The target is a fibronectin type III domain-containing protein from Streptomyces.

Target sequence: MAAAASVTVAGCGEEPRICTLIGADSQVSVVWDVPQFPTGALYRLCVDQVCRDATGVAQDAPFGTFHVLLPEATGEQRVTVRFRVTDPADGRPVYDRSAQVTLRKSTPNGERCGPTVWQAGLRADPELGLVDAR

Starting minibinder: MRFRRVVSTKEELREFLKELNYERQRNAYPGIKGDIDEIVESINKQLPINEDKELVLEFDDGELPPEQRPKQ

Predicted structure:
Amino acid sequence: MAAAASVTVAGCGEEPRICTLIGADSQVSVVWDVPQFPTGALYRLCVDQVCRDATGVAQDAPFGTFHVLLPEATGEQRVTVRFRVTDPADGRPVYDRSAQVTLRKSTPNGERCGPTVWQAGLRADPELGLVDAR
Amino acid sequence: MRFRRVVSTKEELREFLKELNYERQRNAYPGIKGDIDEIVESINKQLPINEDKELVLEFDDGELPPEQRPKQ
Repeated sequence: MAAAASVTVAGCGEEPRICTLIGADSQVSVVWDVPQFPTGALYRLCVDQVCRDATGVAQDAPFGTFHVLLPEATGEQRVTVRFRVTDPADGRPVYDRSAQVTLRKSTPNGERCGPTVWQAGLRADPELGLVDAR
Repeated sequence: MRFRRVVSTKEELREFLKELNYERQRNAYPGIKGDIDEIVESINKQLPINEDKELVLEFDDGELPPEQRPKQ
């Protein structure tokens, strides 16, 4: 379920409505605690057939994050996410896990203000694999 | 995940949005997209923030469809 953003004004009377300019994209993101992966690692994140590859993803303490954009997402969809991290030193995967998740609606400026996007987030746990980050 | 903050200055609003952006990413939600200063000005234009008036900000990114959430 995507989060709805709201802004309220404390005071007497009716709560006003405003439209903020918070942007959002449809995407799947993965987060992990630092340190977990080697420096210069090769990252591949796939949501069904949509994949993103990158090298040397920054792992700012205390967490690292990586995402793939899903510009074609149009609703709640069950998708398969695969996250693979490869050690550049020997070309061996140090992490390779998959999970199914459902994209949820997000309206960061409220239902009446755009955008409306579809998102999921997972934690890359070293033992449990990809788990819903909640 | 629920974030609630009472702000009375643009600086406090700016700090709230930075914290929100950090906490969302820490919990695998996408960060806030957009220029934080532009967001602050957009809010202030619609609801002027000053020392005499407090603005209550609440960001709720529930995890379940409404029909599946436990009733509060």

All structures here, and every verdict on whether a mutation helps or hurts binding, are computed rather than measured.

## Round 1: Threonine and isoleucine

What does K33T + P66I do to the starting design? The predicted effect is positive, and the pair becomes the baseline. The starting binder could not be placed reliably on the target, but now Ile66, in its third strand, rests against target Thr20.

In a binder loop, Thr33 pairs backbone to backbone with target Gly23, while its hydroxyl hydrogen-bonds to the backbones of Gly23 and Ala24. A short polar side chain plausibly suits this close approach better than a long lysine, though either mutation could be responsible.

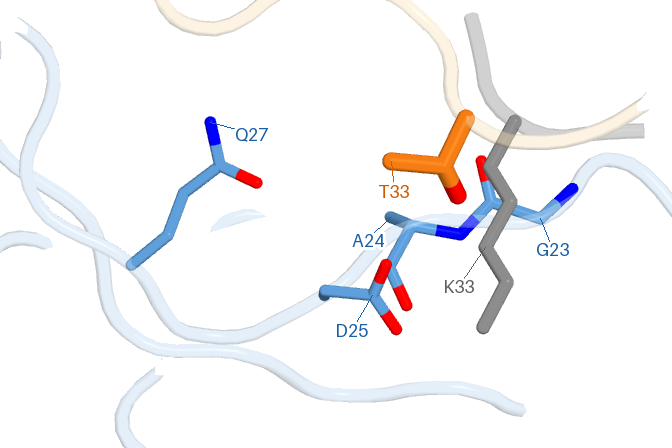
K33T beside target Gly23, Ala24 and Asp25, with the old side chain gray, the new one orange and target residues blue. Dashes in these pictures mark polar contacts in a single prediction; the discussion ignores those that don't recur across predictions.

## Round 2: Where the first helix ends

How does N27Y + A28N fare? It ranks far lower and is dropped. In the baseline, binder Asn27 grazes target Arg123 and Ala133, and binder Ala28 sits against Gly121 and Leu122. With both enlarged, the model finds no dependable binding arrangement, possibly because room is limited here.

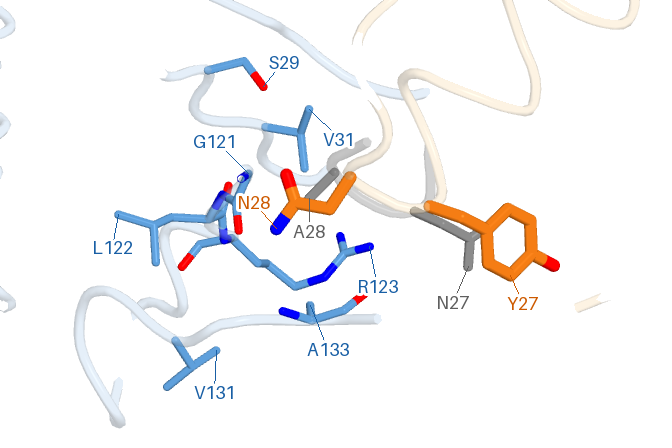
N27Y + A28N near target Gly121, Leu122, Arg123 and Ala133.

## Round 3: Glycine and asparagine

What about A28G + L64N? By the model, this design is more likely to bind, so both mutations stay. Binder Gly28 trades alanine's packing for a backbone hydrogen bond to target Ser29. Binder Asn64 still lies against target Ile22 but loses leucine's backbone bond to Pro108. Glycine's flexibility may help the loop settle, although its contribution is not isolated.

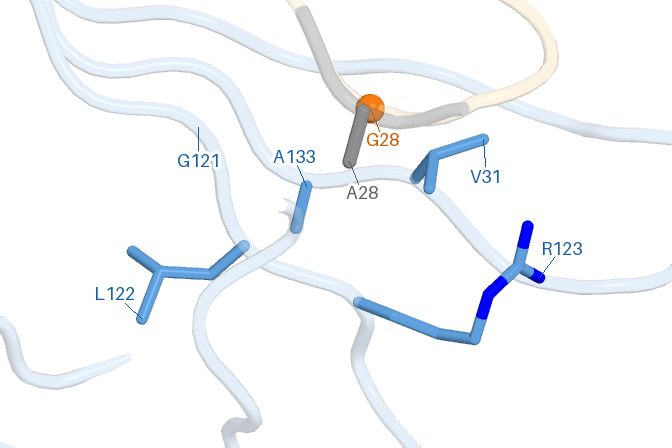
A28G with target Val31, Gly121, Leu122 and Arg123.

## Round 4: Around the second helix

Does I43N + L47F help or hurt? It is predicted to be damaging, and the baseline stands. Binder Ile43 packed against target Thr20, whereas asparagine only brushes Thr20 and Leu21. Binder Phe47 keeps leucine's contact with target Ile18 and adds Cys19.

Farther off, binder Thr33 swaps its side-chain bonds to Gly23 and Ala24 for bonds to target Asp25, and binder Ile39 leaves target Leu21. Looser packing at position 43 may be unsettling the surrounding interface.

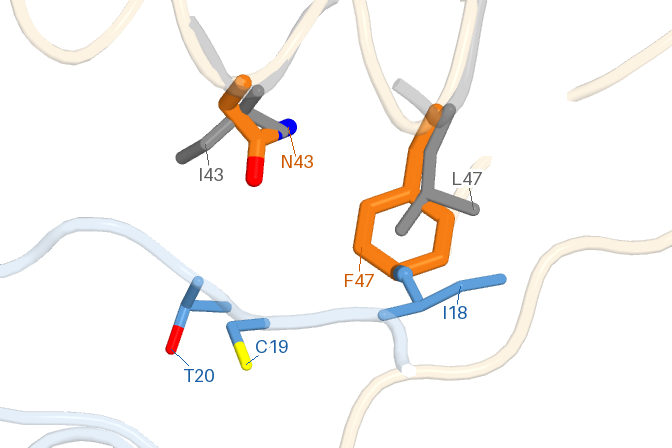
I43N + L47F near target Ile18, Cys19 and Thr20, with the old binder laid onto the new pose.

## Round 5: Three separate sites

Where does T33Y + L47P + N64L land? It ranks lower and is set aside. Binder Tyr33 keeps the backbone pairing with target Gly23 and bonds to Asp25, but lacks threonine's side-chain bonds to the target backbone. Binder Pro47 lets go of target Ile18, and Leu64 only skims target Ile22 and Pro108. Binder Gln46 also loses its bond to target Cys19, so several losses could share the blame.

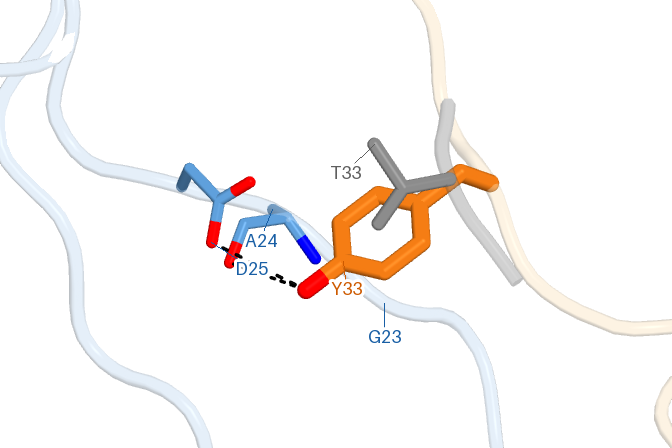
T33Y alongside target Gly23, Ala24 and Asp25.

## Round 6: A ring and a charge

What follows from P30F + Q46E? The design is expected to be a weaker binder and is not kept. Binder Pro30 lay against target Gln27 and Gln119, while phenylalanine meets Ala24 instead. Binder Glu46 still touches target Ile18 but no longer bonds to the Cys19 backbone. Glutamine's amide can donate a hydrogen bond and a carboxylate cannot, which may account for that lost contact.

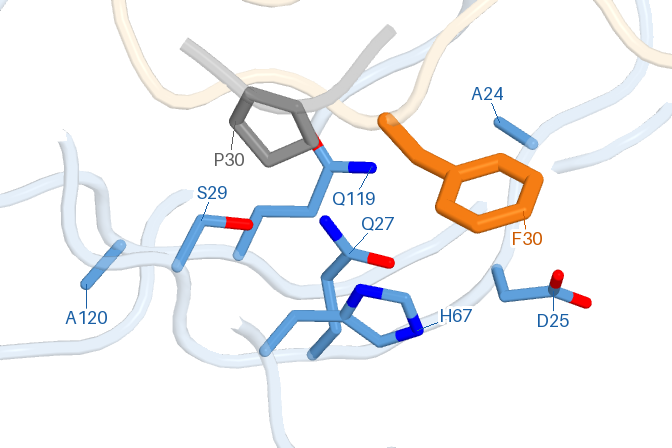
P30F among target Ala24, Asp25, Gln27 and Gln119.

## Round 7: Moving tyrosines

How does the model judge Y22L + Y29N + P30Y? The predicted effect is negative, leaving the baseline unchanged. Binder Leu22 keeps contact with target Phe63 and adds Ala61, and binder Tyr30 reaches Ala24, Ser106, Pro108 and Gln119. But binder Asn29 gives up tyrosine's packing and hydrogen bond with target Arg134, a loss that may outweigh the new contacts.

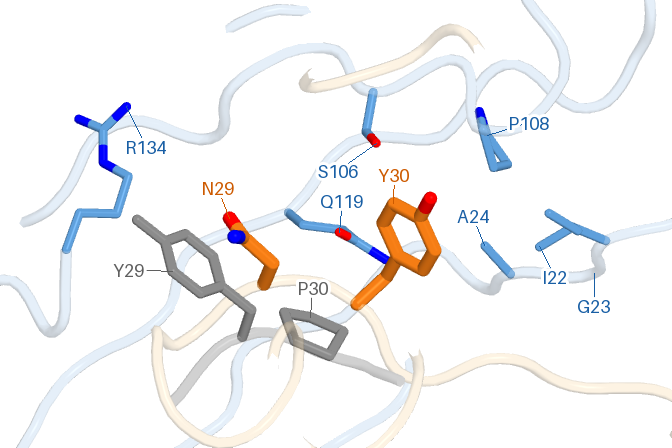
Y29N + P30Y with target Ala24, Ser106, Pro108, Gln119 and Arg134.

## Round 8: Valine and tryptophan

What happens with T33V + Q46W? The model rates it much less likely to bind, and it is discarded. No trustworthy complex emerges. Valine has threonine's shape without the hydroxyl that bonded to target Gly23 and Ala24, while tryptophan brings bulk beside target Ile18 and Cys19. Either could be the cause.

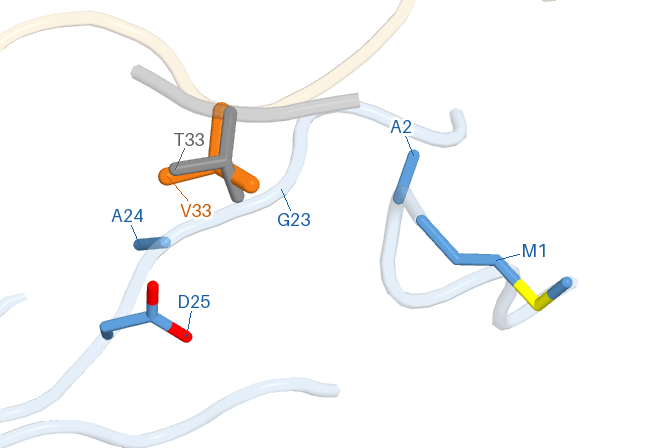
T33V near target Gly23, Ala24 and Asp25.

## Round 9: Small polar side chains

Which way does Y29T + P30N + S42N move the design? It ranks lower, so none of these carries forward. Binder Asn30 hydrogen-bonds to target Asp25, Gln27 and Gln119, and binder Asn42 stays against Leu21. Binder Arg26 gains a salt bridge to target Asp33 but also approaches the like-charged Arg123.

Meanwhile, binder position 29 again loses target Arg134, and binder Ile39 leaves target Ile22. The added polar contacts apparently do not make up for such losses.

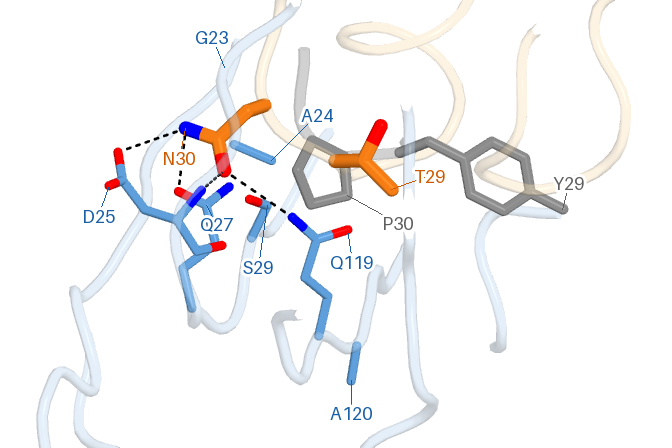
Y29T + P30N beside target Ala24, Asp25, Gln27 and Gln119.

## Round 10: Along the first helix

What is the effect of Y22G + Q25F? It is predicted to be severely damaging and is rejected. Binder Tyr22 and Gln25 both leaned on target Phe63, and the mutant cannot be docked with confidence. Glycine removes an aromatic ring and tends to destabilize helices, which a new ring one turn along may be unable to offset.

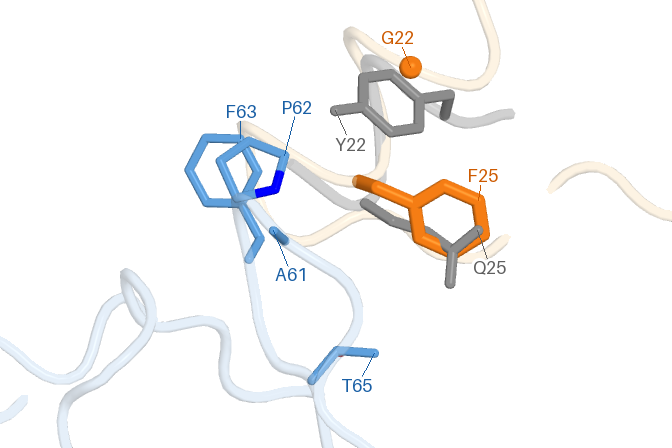
Y22G + Q25F by target Ala61, Pro62, Phe63 and Thr65.

## Round 11: Serine and tyrosine

How does I43S + L47Y compare with the baseline? It ranks far lower and is dropped. Binder Ser43 loses isoleucine's contact with target Thr20, while binder Tyr47 lies along Pro16, Arg17 and Ile18 and bonds to the Arg17 backbone. The binder shifts, breaking Thr33's hydrogen bonds to target Gly23 and Ala24. As in round 4, a polar residue at position 43 accompanies a disturbance at Thr33, suggesting that Ile43 helps hold the binder in register.

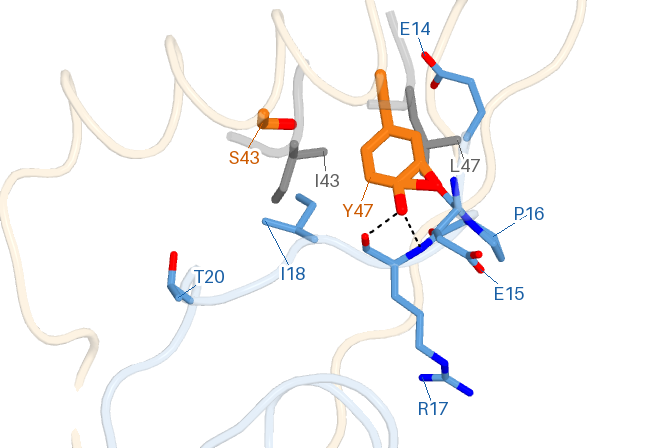
I43S + L47Y with target Pro16, Arg17, Ile18 and Thr20.

## Round 12: Glutamate at position 42

What does S42E do alone? The mutant is expected to be a weaker binder, so serine stays. Both side chains, on the binder's second helix, rest against target Leu21, and the contacts do not explain the difference. A charge may simply be unwelcome beside this nonpolar residue.

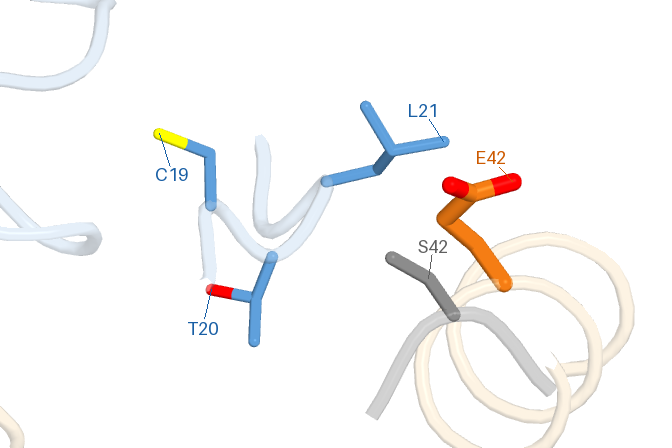
S42E next to target Cys19, Thr20 and Leu21.

## Round 13: A helix site and a strand site

And Y22E + N64S? The predicted effect is strongly negative, and the baseline holds. The model can no longer settle on a complex. Binder Glu22 puts a charge where a ring met target Phe63, and binder Ser64 shortens a side chain that touched target Ile22. Alongside round 10, this hints that position 22 needs hydrophobic bulk, though neither round tests it alone.

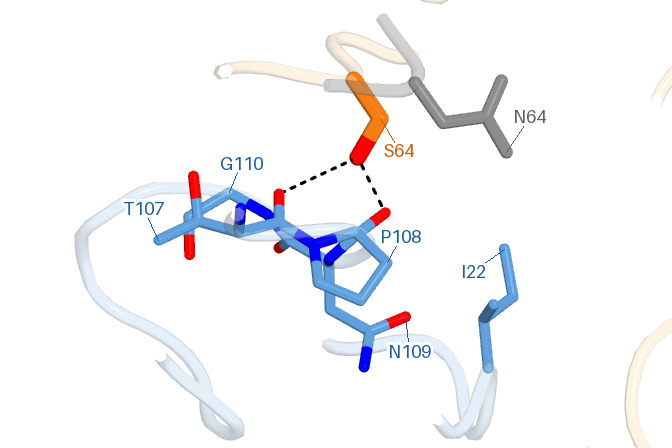
N64S near target Ile22, Thr107 and Pro108.

## Round 14: Tyrosine at position 47

How does L47Y behave by itself? It is predicted to be advantageous and joins the baseline. Binder Tyr47 leaves target Ile18 and makes only glancing contact with Thr20, so the benefit may be indirect. Binder Ser42 gains packing against target Thr20 and a hydrogen bond to the Leu21 backbone, although binder Ile39 loses Leu21 and Gln46 loses its bond to target Cys19.

This design differs from round 11's only at position 43, which points to I43S as the liability there.

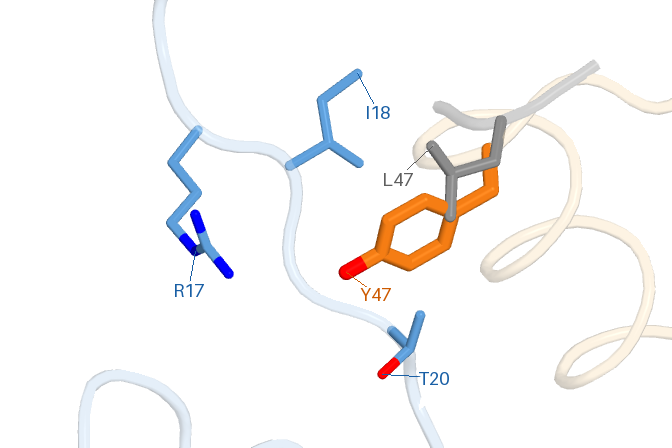
L47Y beside target Arg17, Ile18 and Thr20.

## Round 15: Aspartate and phenylalanine

What comes of T33D + K45F? By the model, the design is far less likely to bind, and neither mutation is kept. Its placement on the target becomes uncertain. Charged aspartate cannot donate hydrogen bonds to the backbone around target Gly23 as threonine can. Replacing binder Lys45, which lay against target Ile18, may also matter.

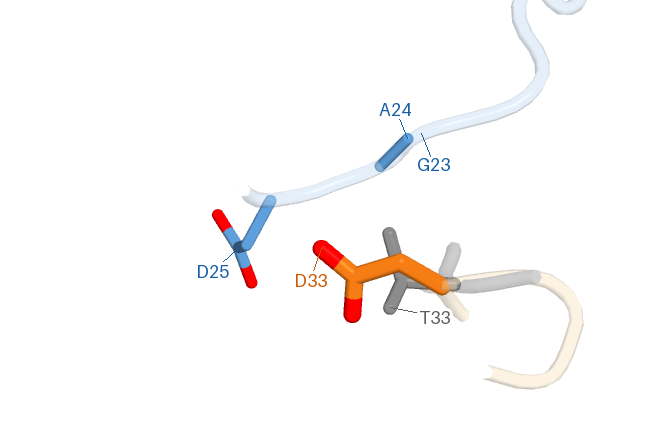
T33D with target Gly23, Ala24 and Asp25.

## Round 16: Basic residues and a tyrosine

Where does R24K + Q25R + P65Y rank? Higher, and all three enter the baseline. Binder Arg25 packs against target Phe63 as glutamine did, while Lys24 and Tyr65 make no lasting target contact.

The contacts shift elsewhere. Binder Phe59 replaces Asn64 against target Ile22, binder Asp61 takes over from Gly62 in bonding to target Ser106, and binder Glu63 loses its bond to Thr107. Removing proline may let the third strand readjust, but no single mutation can be credited.

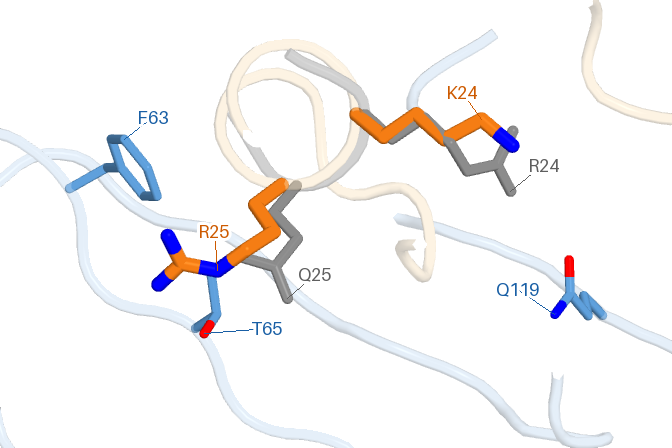
R24K + Q25R near target Phe63, Thr65 and Gln119.

## Round 17: Two loop positions

What does T33Y + E63I bring? It is expected to be a much weaker binder and is discarded. Binder Ile63 gains packing with target Thr20 and Ile22 and a backbone bond to Pro108, but its neighbours Gly62 and Asn64 lose their bonds to target Thr107 and Pro108. Binder Tyr33 bonds to target Gln27, yet again lacks threonine's side-chain bonds to Gly23 and Ala24. The extra packing seems a poor exchange.

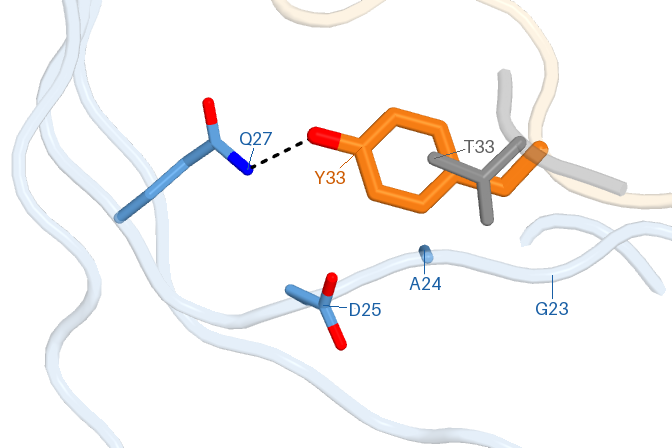
T33Y among target Gly23, Ala24, Asp25 and Gln27.

## What this target wants

The best design comes from round 16. It carries R24K + Q25R + A28G + K33T + L47Y + L64N + P65Y + P66I, ranks far higher than the start and has a confidently predicted interface.

Final minibinder: MRFRRVVSTKEELREFLKELNYEKRRNGYPGITGDIDEIVESINKQYPINEDKELVLEFDDGENYIEQRPKQ

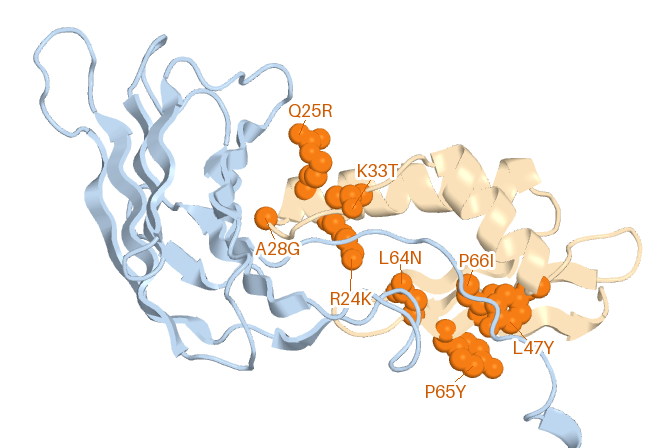
The final complex, with the target pale blue, the binder pale orange and side chains that differ from the start as orange spheres.

The predictions favor a binder that follows the target loop from Ile18 to Ala24. Threonine is preferred at binder position 33, apparently because it is compact and bonds to that loop's backbone. Hydrophobic binder residues Ile32, Ile39 and Phe59 cover target Ile22, and Ile43 meets target Thr20. Small, neutral Ser42 fits against target Leu21, with Gln46 against target Ile18. Tyrosine is favored over leucine at position 47 despite little direct contact.

Around target Phe63, the model favors an aromatic binder Tyr22 with the long side chains of Arg25 and Arg26. In the following binder loop, flexible Gly28 bonds to target Ser29, Tyr29 reaches target Arg134, and Pro30 sits against target Gln27 and Gln119. Binder Asp61, Gly62 and Asn64 add hydrogen bonds along target Ser106 to Pro108.

The clearest things to avoid are glutamate at 42 and serine at 43. Designs that replace Tyr22, Tyr29, Pro30, Thr33 or Gln46, or enlarge positions 27 and 28, also rank lower, though those mutations always come in combination. New contacts alone do not guarantee a better prediction, especially when they cost Thr33 its bonds to the target backbone.